The target is an HNH endonuclease from Pseudobutyrivibrio.

Target sequence: MSKSIMHQKDGTCYLCMMLKGDYDDHKITEEHHAVFGIANRNLAEHYGLKVYLCPEHHRTGKEAVHRNYKITKYLQEKAQVVFESKYPNESFREIFGKNFKLEDKPPEKKEIPKEPGFRFLEEE

Starting antibody Fv, numbered sequentially along each chain (H: heavy, L: light, target residues unprefixed): VH: EVQLVESGGGLVQPGGSLRLSCAASGFTLSAAIMHWVRQAPGKGLEWVAKILVKHGITYYADSVKGRFTISADTSKNTAYLQMNSLRAEDTAVYYCSRVELDSDSEAFDYWGQGTLVTVSS VL: DIQMTQSPSSLSASVGDRVTITCRASQDIYDELAWYQQKPGKAPKLLIYSADTLESGVPSRFSGSRSGTDFTLTISSLQPEDFATYYCQQDYDVTSYTFGQGTKVEIK

This is the structural model for those sequences.
Amino acid sequence: MSKSIMHQKDGTCYLCMMLKGDYDDHKITEEHHAVFGIANRNLAEHYGLKVYLCPEHHRTGKEAVHRNYKITKYLQEKAQVVFESKYPNESFREIFGKNFKLEDKPPEKKEIPKEPGFRFLEEE
Amino acid sequence: EVQLVESGGGLVQPGGSLRLSCAASGFTLSAAIMHWVRQAPGKGLEWVAKILVKHGITYYADSVKGRFTISADTSKNTAYLQMNSLRAEDTAVYYCSRVELDSDSEAFDYWGQGTLVTVSS
Amino acid sequence: DIQMTQSPSSLSASVGDRVTITCRASQDIYDELAWYQQKPGKAPKLLIYSADTLESGVPSRFSGSRSGTDFTLTISSLQPEDFATYYCQQDYDVTSYTFGQGTKVEIK
């Protein structure tokens, strides 16, 4: 079991901090692997590309990673940045098969991949 | 059609070693996560180890960590479980199973027939 | 490790009965649960994945459901070929997969 290289498990929510400037450290949080897919979930566990999210940012809120593709992309980009900083002699693209930092352009309209442990909640 | 065939089981003394093989057909090992799951006689299922074959990344159950090594040879389309320092509690039928990297779930959709390992004096 | 507590450990039923088996996780695993059937001398067979999704080729009398950390396998009308042992398994923790201890379904 790896420790995260992105976020300490300290009672803070990563997205509360990054999106809202809310550094409250008494939140109930859930572990989230920051890169999608069965292969990528296993790789994220191995490399510590994990964050801790409150239920609102994990599943239920409008800026939840499971409900908002822009937030999903944001975490994948952050995971790549952190990975390249921590493992400068390894290629993120070769290991994960994608380069998320080149997606600064307007994103293509794609369906979000259906992956175990990661599902978008149904729309109202 | 997907098939998994385990082999290499047998009788071994405590402290001994044994290598199990899982020959795969109907898919390419590098597109899969391979697992070993064991079942002691009359008991339930216990997960043992997994390997992300393409990346060589492995995980082990605490009960076998440091004694067992999972590996794969993609040229033979075969996964292996090297078992060292065997104990009586390792006596079980050993199954290999598979998860495709592009599947909907990490559930084990294909299982081999199993191979029996007996650790006894 | 995530503990999976399965109940009952055994049950007796007749052909045509509705059978339910429960599995409780020691923490939230969302819908990351599978059900397996195992007959004596055979490898396990996947029945249900993602808590409620039926594996291809599995009869529709099998169904799964989730309420929080409680998961249920239901056989709506038990058939002679359904006498077996059933296991739940969490696949939420990709570093340590755990099974319930099993439920043996026997003919009455």

Every structure and binding effect we discuss is predicted by computation, not measured.

## Variant 1: H:S103Y, H:D104N, H:S105G

We begin in CDR-H3, mutating three residues that each graze Ile38. Computed binding goes down sharply. No reliable pose emerges, and such faint contacts don't explain the loss, though the loop's shape may have changed.

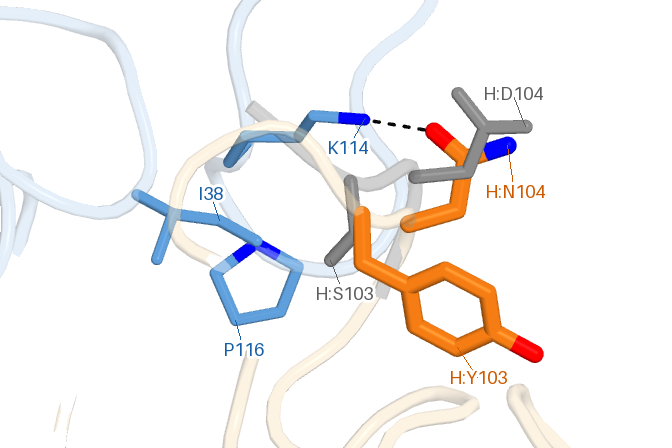
H:S103Y and H:D104N near Ile38, Lys114 and Pro116, with old side chains gray, new ones orange and target residues blue. Only one of the repeated predictions is pictured each time, with dashes for its possible hydrogen bonds; a bond that most other predictions lack is treated as absent in the text.

## Variant 2: H:L101D

In the same loop, H:Leu101 rests against Ala39. With aspartate, the antibody is predicted to bind more weakly. Its placement is uncertain, but a charge probably makes a poor partner for alanine's methyl group.

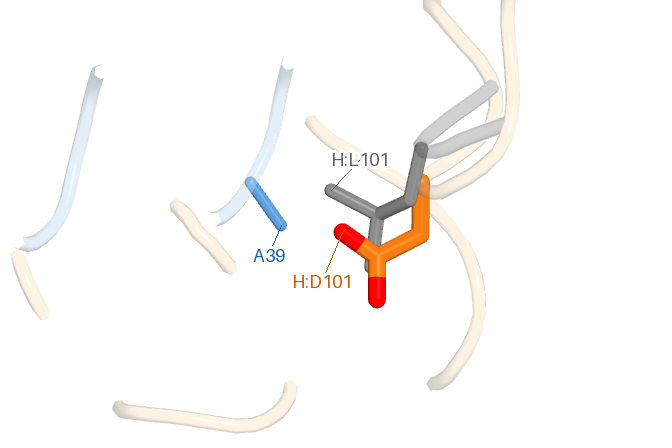
H:L101D beside Ala39.

## Variant 3: L:Y97D

L:Tyr97, in CDR-L3, only brushes Asn42. Computed binding goes up substantially, making this the running best.

The aspartate has no lasting target contact. Instead, H:Ile57 now meets Leu43, while H:Tyr59 reaches Glu45 and hydrogen-bonds to the Asn42 backbone. Removing the ring may let the heavy chain settle against that helix.

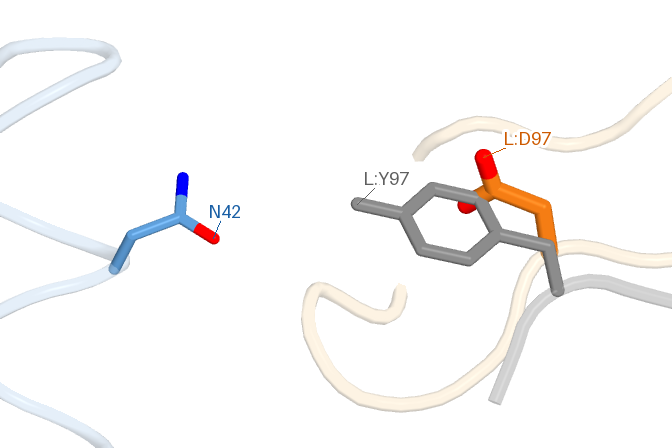
L:Y97D near Asn42.

## Variant 4: H:L52P, H:Y59R, H:L101F

H:Leu52, in CDR-H2, covers Ala39 and Leu43, and H:Leu101 covers Ile38 and Ala39. H:Tyr59 touches Glu45 and hydrogen-bonds to the backbones of Asn42 and His46. This variant is predicted to bind far more weakly than the running best.

There is no dependable pose. Proline could distort its loop, arginine adds charge and phenylalanine adds bulk, but we cannot separate their effects.

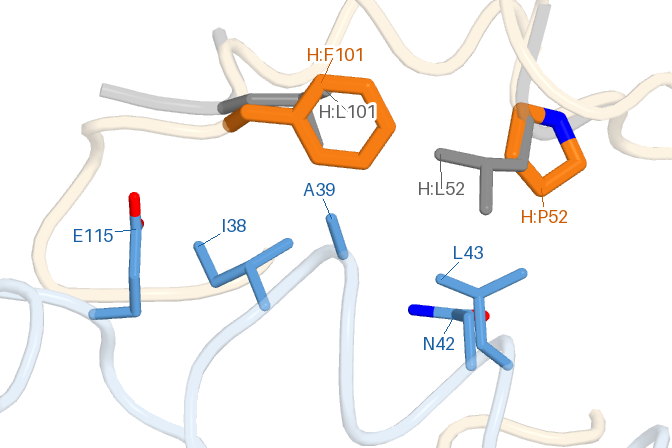
H:L101F and H:L52P, overlaid on the earlier design's pose, with Ile38, Ala39, Asn42 and Leu43.

## Variant 5: L:V94N

L:Val94, in CDR-L3, nestles against Arg41, Asn42 and Glu45. Asparagine sends computed binding steeply down and leaves the pose unresolved. Although those neighbors are polar, their carbon segments probably suit a branched, nonpolar partner.

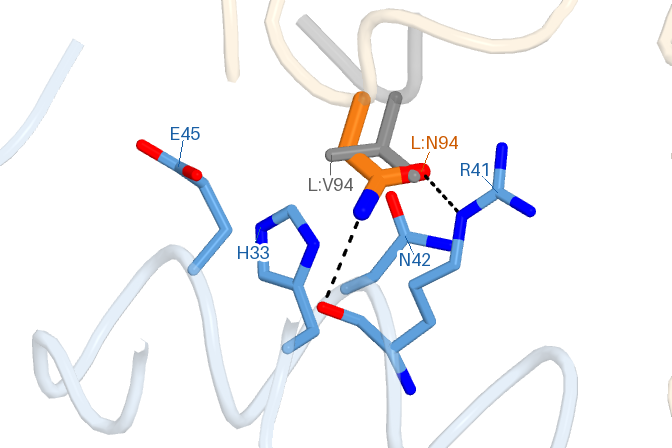
L:V94N among His33, Arg41, Asn42 and Glu45.

## Variant 6: H:H55F, L:D31Q

H:His55, in CDR-H2, touches Leu43 and Ile95 and hydrogen-bonds to the latter's backbone. L:Asp31, in CDR-L1, forms a salt bridge with Arg119. Together, the mutations bring computed binding down.

Phenylalanine keeps the packing without the hydrogen bond, and glutamine only skims Arg119. Arg41 also loses its bonds to L:Glu32 and L:Asp91, while gaining one to L:Tyr92. Any of these polar losses could matter.

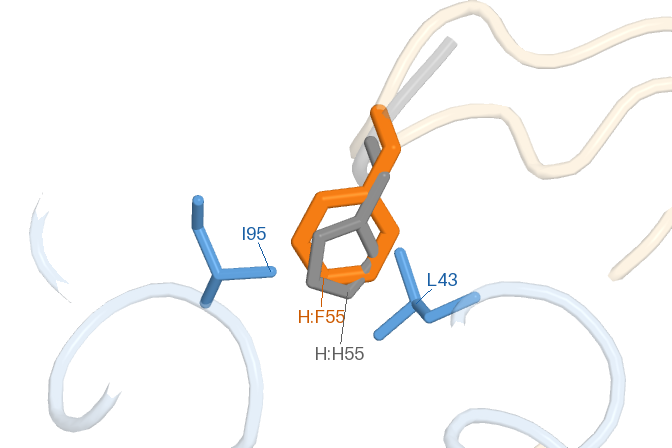
H:H55F beside Leu43 and Ile95.

## Variant 7: L:D31E

Here we lengthen the aspartate that pairs with Arg119, keeping its charge. Computed binding holds about steady, and the running best stays. Glutamate makes only glancing contact with Arg59 and Arg119, suggesting that this salt bridge is dispensable.

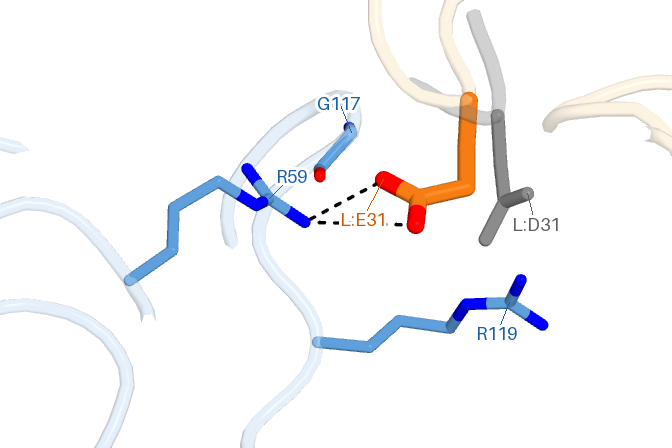
L:D31E near Arg59 and Arg119.

## Variant 8: H:D104W

H:Asp104 has no persistent target contact in the running best. The tryptophan variant is predicted to bind more weakly. Yet its ring lies along Lys114, Glu115 and Pro116, so added contact need not help. The contacts leave this decline unexplained.

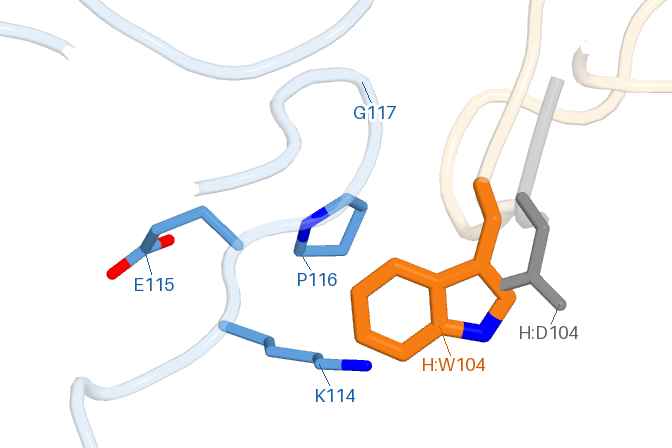
H:D104W alongside Lys114, Glu115 and Pro116.

## Variant 9: L:Y30L, L:Y92S

L:Tyr30, in CDR-L1, hydrogen-bonds to Glu30 and leans on His58 and Arg59. L:Tyr92, in CDR-L3, lightly touches Glu31, Arg41 and Arg59. Computed binding scarcely moves, and neither mutation is kept.

Leucine meets Arg59 and His66, serine grazes Arg41, and L:Asp28 gains a salt bridge with Arg59. These contacts may offset the lost hydrogen bond.

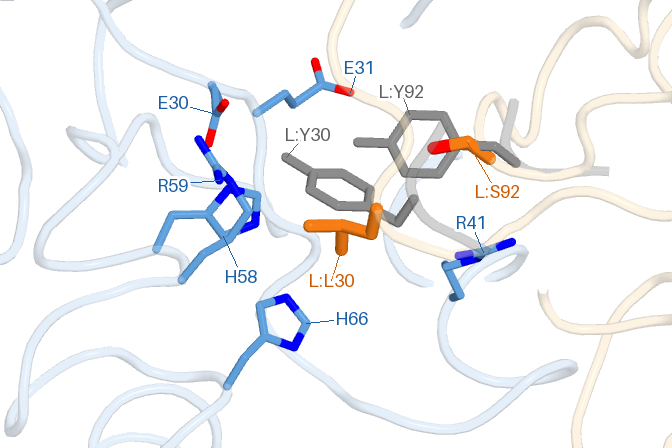
L:Y30L and L:Y92S near Glu30, Arg41, Arg59 and His66.

## Variant 10: H:Y59W, L:D91S, L:V94I

All three positions face one helix. H:Tyr59 contacts Asn42, Glu45 and His46, L:Asp91 makes a backbone hydrogen bond with Arg41, and L:Val94 sits against Arg41, Asn42 and Glu45. Computed binding goes up, so all three mutations enter the running best.

Tryptophan gives up tyrosine's hydrogen bonds and lies against Asn42. Serine preserves the backbone bond, and isoleucine retains valine's partners. Elsewhere, L:Glu32 gains contact with Gly117 and H:Ile57 leaves Leu43. Larger nonpolar surfaces may fit the helix better, though no single mutation can claim the gain.

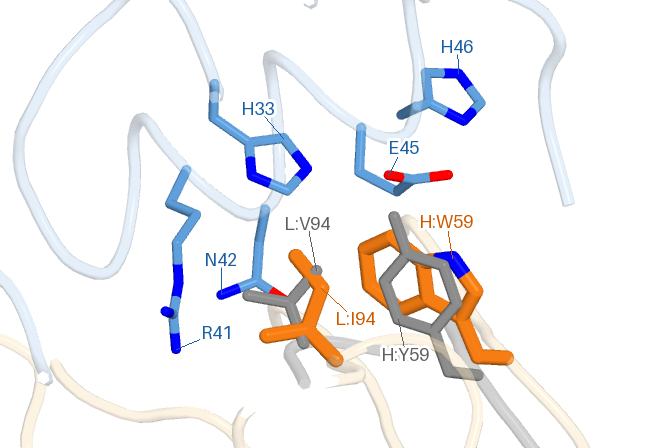
L:V94I and H:Y59W around Arg41, Asn42, Glu45 and His46.

## Variant 11: H:W59Y, H:L101D, L:E32D

H:Trp59 contacts Asn42, and H:Leu101 contacts Ile38 and Ala39. L:Glu32, in CDR-L1, forms a salt bridge with Arg41 and lies against Pro116 and Gly117. The result is a large drop in computed binding.

No trustworthy pose remains. H:L101D was unfavorable alone, making it a likely contributor, but the other two may add to the loss.

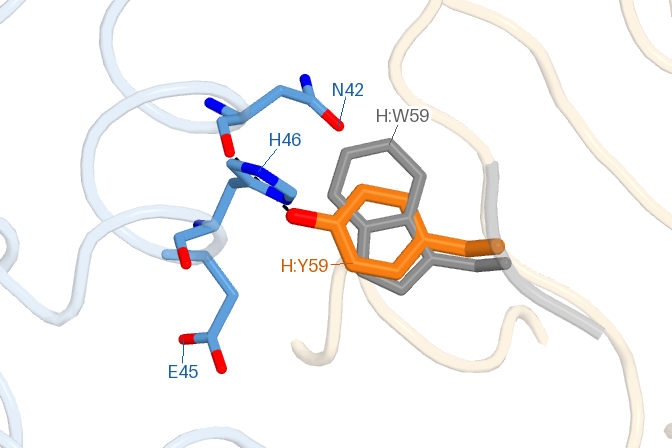
H:W59Y near Asn42, Glu45 and His46.

## Variant 12: H:H55V

We return to the histidine that touches Leu43 and bonds to the Ile95 backbone. With valine there, the design is predicted to bind more weakly. Only the Leu43 contact survives. Neither valine nor phenylalanine can supply that hydrogen bond, which suggests it matters.

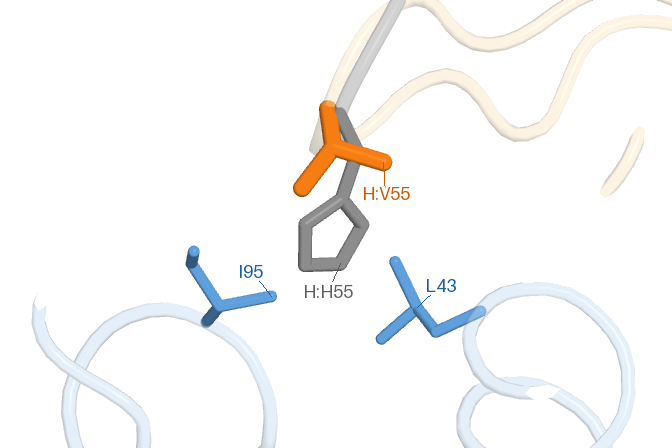
H:H55V beside Leu43 and Ile95.

## Variant 13: H:S103G

H:Ser103 just reaches Ile38 and Lys114. Computed binding is essentially unchanged, so serine stays in the running best. Glycine still brushes Ile38, and the side chain apparently contributes little.

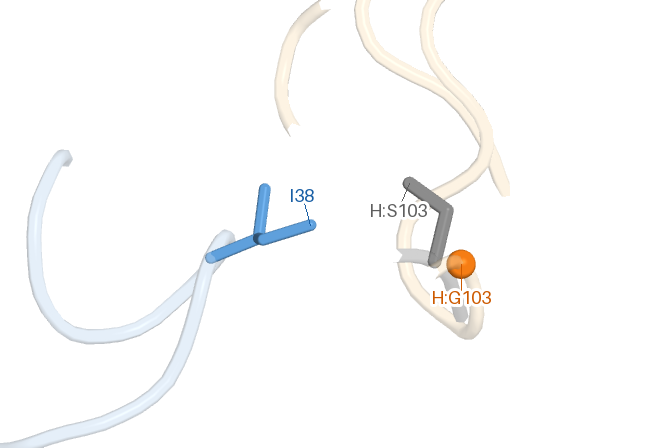
H:S103G near Ile38.

## Variant 14: H:S103G, L:Y30H

The same lightly engaged serine now changes alongside L:Tyr30, which hydrogen-bonds to Glu30 and rests on Arg59. This pair is predicted to bind more tightly, and both mutations join the running best.

Histidine touches and hydrogen-bonds to both Glu30 and Arg59. L:Tyr92 also bonds to Glu30, while glycine's contacts stay faint and H:Leu101 leaves Ile38. Since glycine alone made no clear difference, histidine probably drives the gain. Its ring can both donate and accept hydrogen bonds, suiting these oppositely charged neighbors.

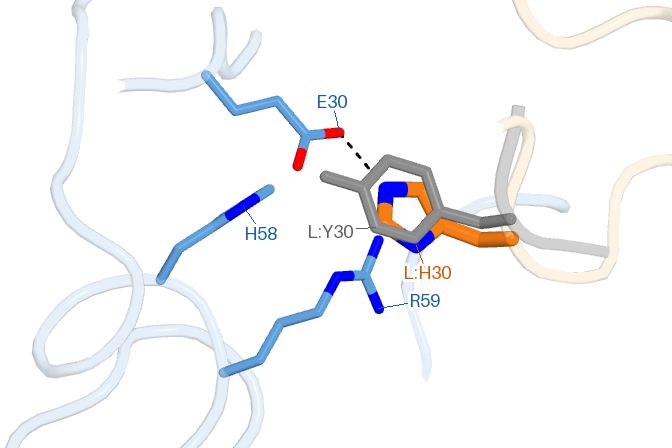
L:Y30H with Glu30, His58 and Arg59.

## Variant 15: H:E106D, L:E32D

Both glutamates form salt bridges with Arg41 and touch Pro116. H:Glu106, in CDR-H3, also contacts Ile38 and hydrogen-bonds to Asn42, while L:Glu32 lies against Gly117 and bonds to its backbone. When we shorten both, computed binding goes down.

H:Asp106 keeps Arg41 and Pro116 but loses Ile38 and Asn42. L:Asp32 loses its salt bridge. New contacts from L:Tyr92 to Arg41 and L:Ile94 to His33 apparently don't compensate. The charges are unchanged, so reach is the likely issue.

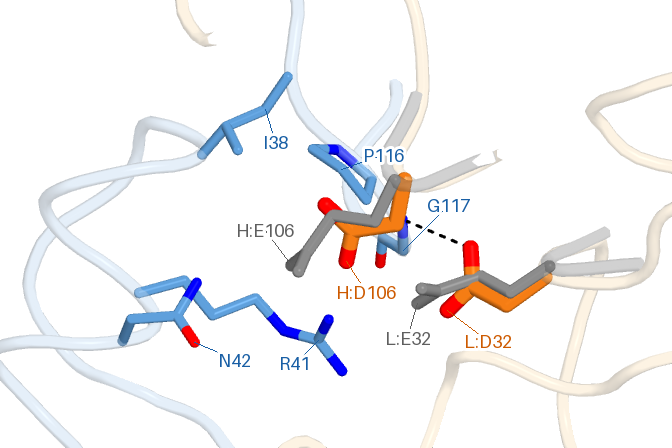
H:E106D and L:E32D around Ile38, Arg41, Asn42, Pro116 and Gly117.

## Variant 16: H:S105T, L:E32D, L:Y92W

H:Ser105 skims Ile38 and Pro116, L:Glu32 links Arg41 to Pro116 and Gly117, and L:Tyr92 hydrogen-bonds to Glu30. The combination is predicted to bind more weakly than the running best.

Threonine grazes Ile38, which H:Leu101 touches again. Tryptophan trades the Glu30 hydrogen bond for packing and makes a backbone bond with Arg41. Aspartate hardly reaches Arg41, making that salt bridge a suspect again, although L:E32D is never tested alone.

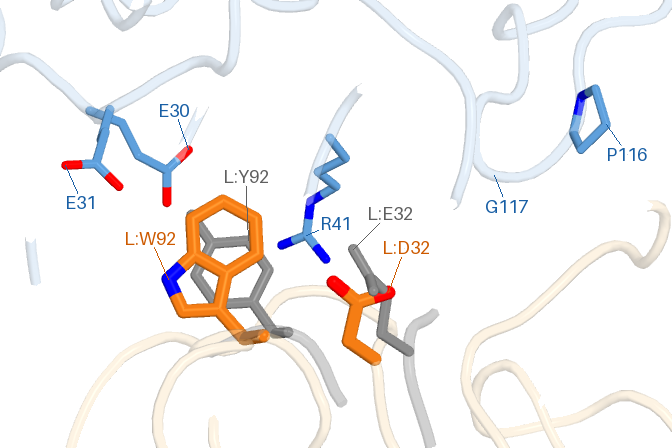
L:Y92W and L:E32D near Glu30, Arg41, Pro116 and Gly117.

## What this target wants

The best design overall is variant 14, carrying H:Y59W, H:S103G, L:Y30H, L:D91S, L:V94I and L:Y97D. It has a confident modelled interface and is predicted to bind far more tightly than the start.

Final sequence: VH: EVQLVESGGGLVQPGGSLRLSCAASGFTLSAAIMHWVRQAPGKGLEWVAKILVKHGITWYADSVKGRFTISADTSKNTAYLQMNSLRAEDTAVYYCSRVELDGDSEAFDYWGQGTLVTVSS VL: DIQMTQSPSSLSASVGDRVTITCRASQDIHDELAWYQQKPGKAPKLLIYSADTLESGVPSRFSGSRSGTDFTLTISSLQPEDFATYYCQQSYDITSDTFGQGTKVEIK

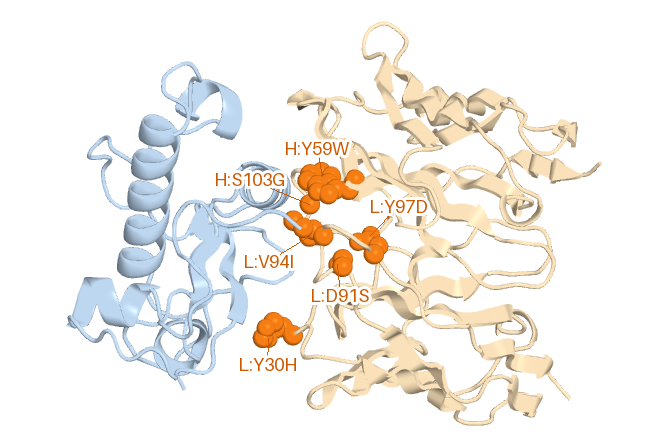
The final complex, with the target pale blue, the antibody pale orange and side chains that differ from the start as orange spheres.

The interface centers on the helical stretch from Ile38 to His46. The predictions favor long acidic side chains, H:Glu106 and L:Glu32, at Arg41, with nonpolar packing around them: H:Leu101 and H:Leu52 at Ala39, H:Trp59 at Asn42, and L:Ile94 across Arg41, Asn42 and Glu45. H:Lys50 also hydrogen-bonds to Asn42, though it is never varied.

Farther out, they favor histidines that both pack and hydrogen-bond: H:His55 at Ile95, and L:His30 between Glu30 and Arg59. They also prefer aspartate to tyrosine at L:97, probably for an indirect effect on fit.

They argue against aspartate at H:101, asparagine at L:94, purely nonpolar replacements at H:55, tryptophan at H:104, and shortening the two glutamates that hold Arg41.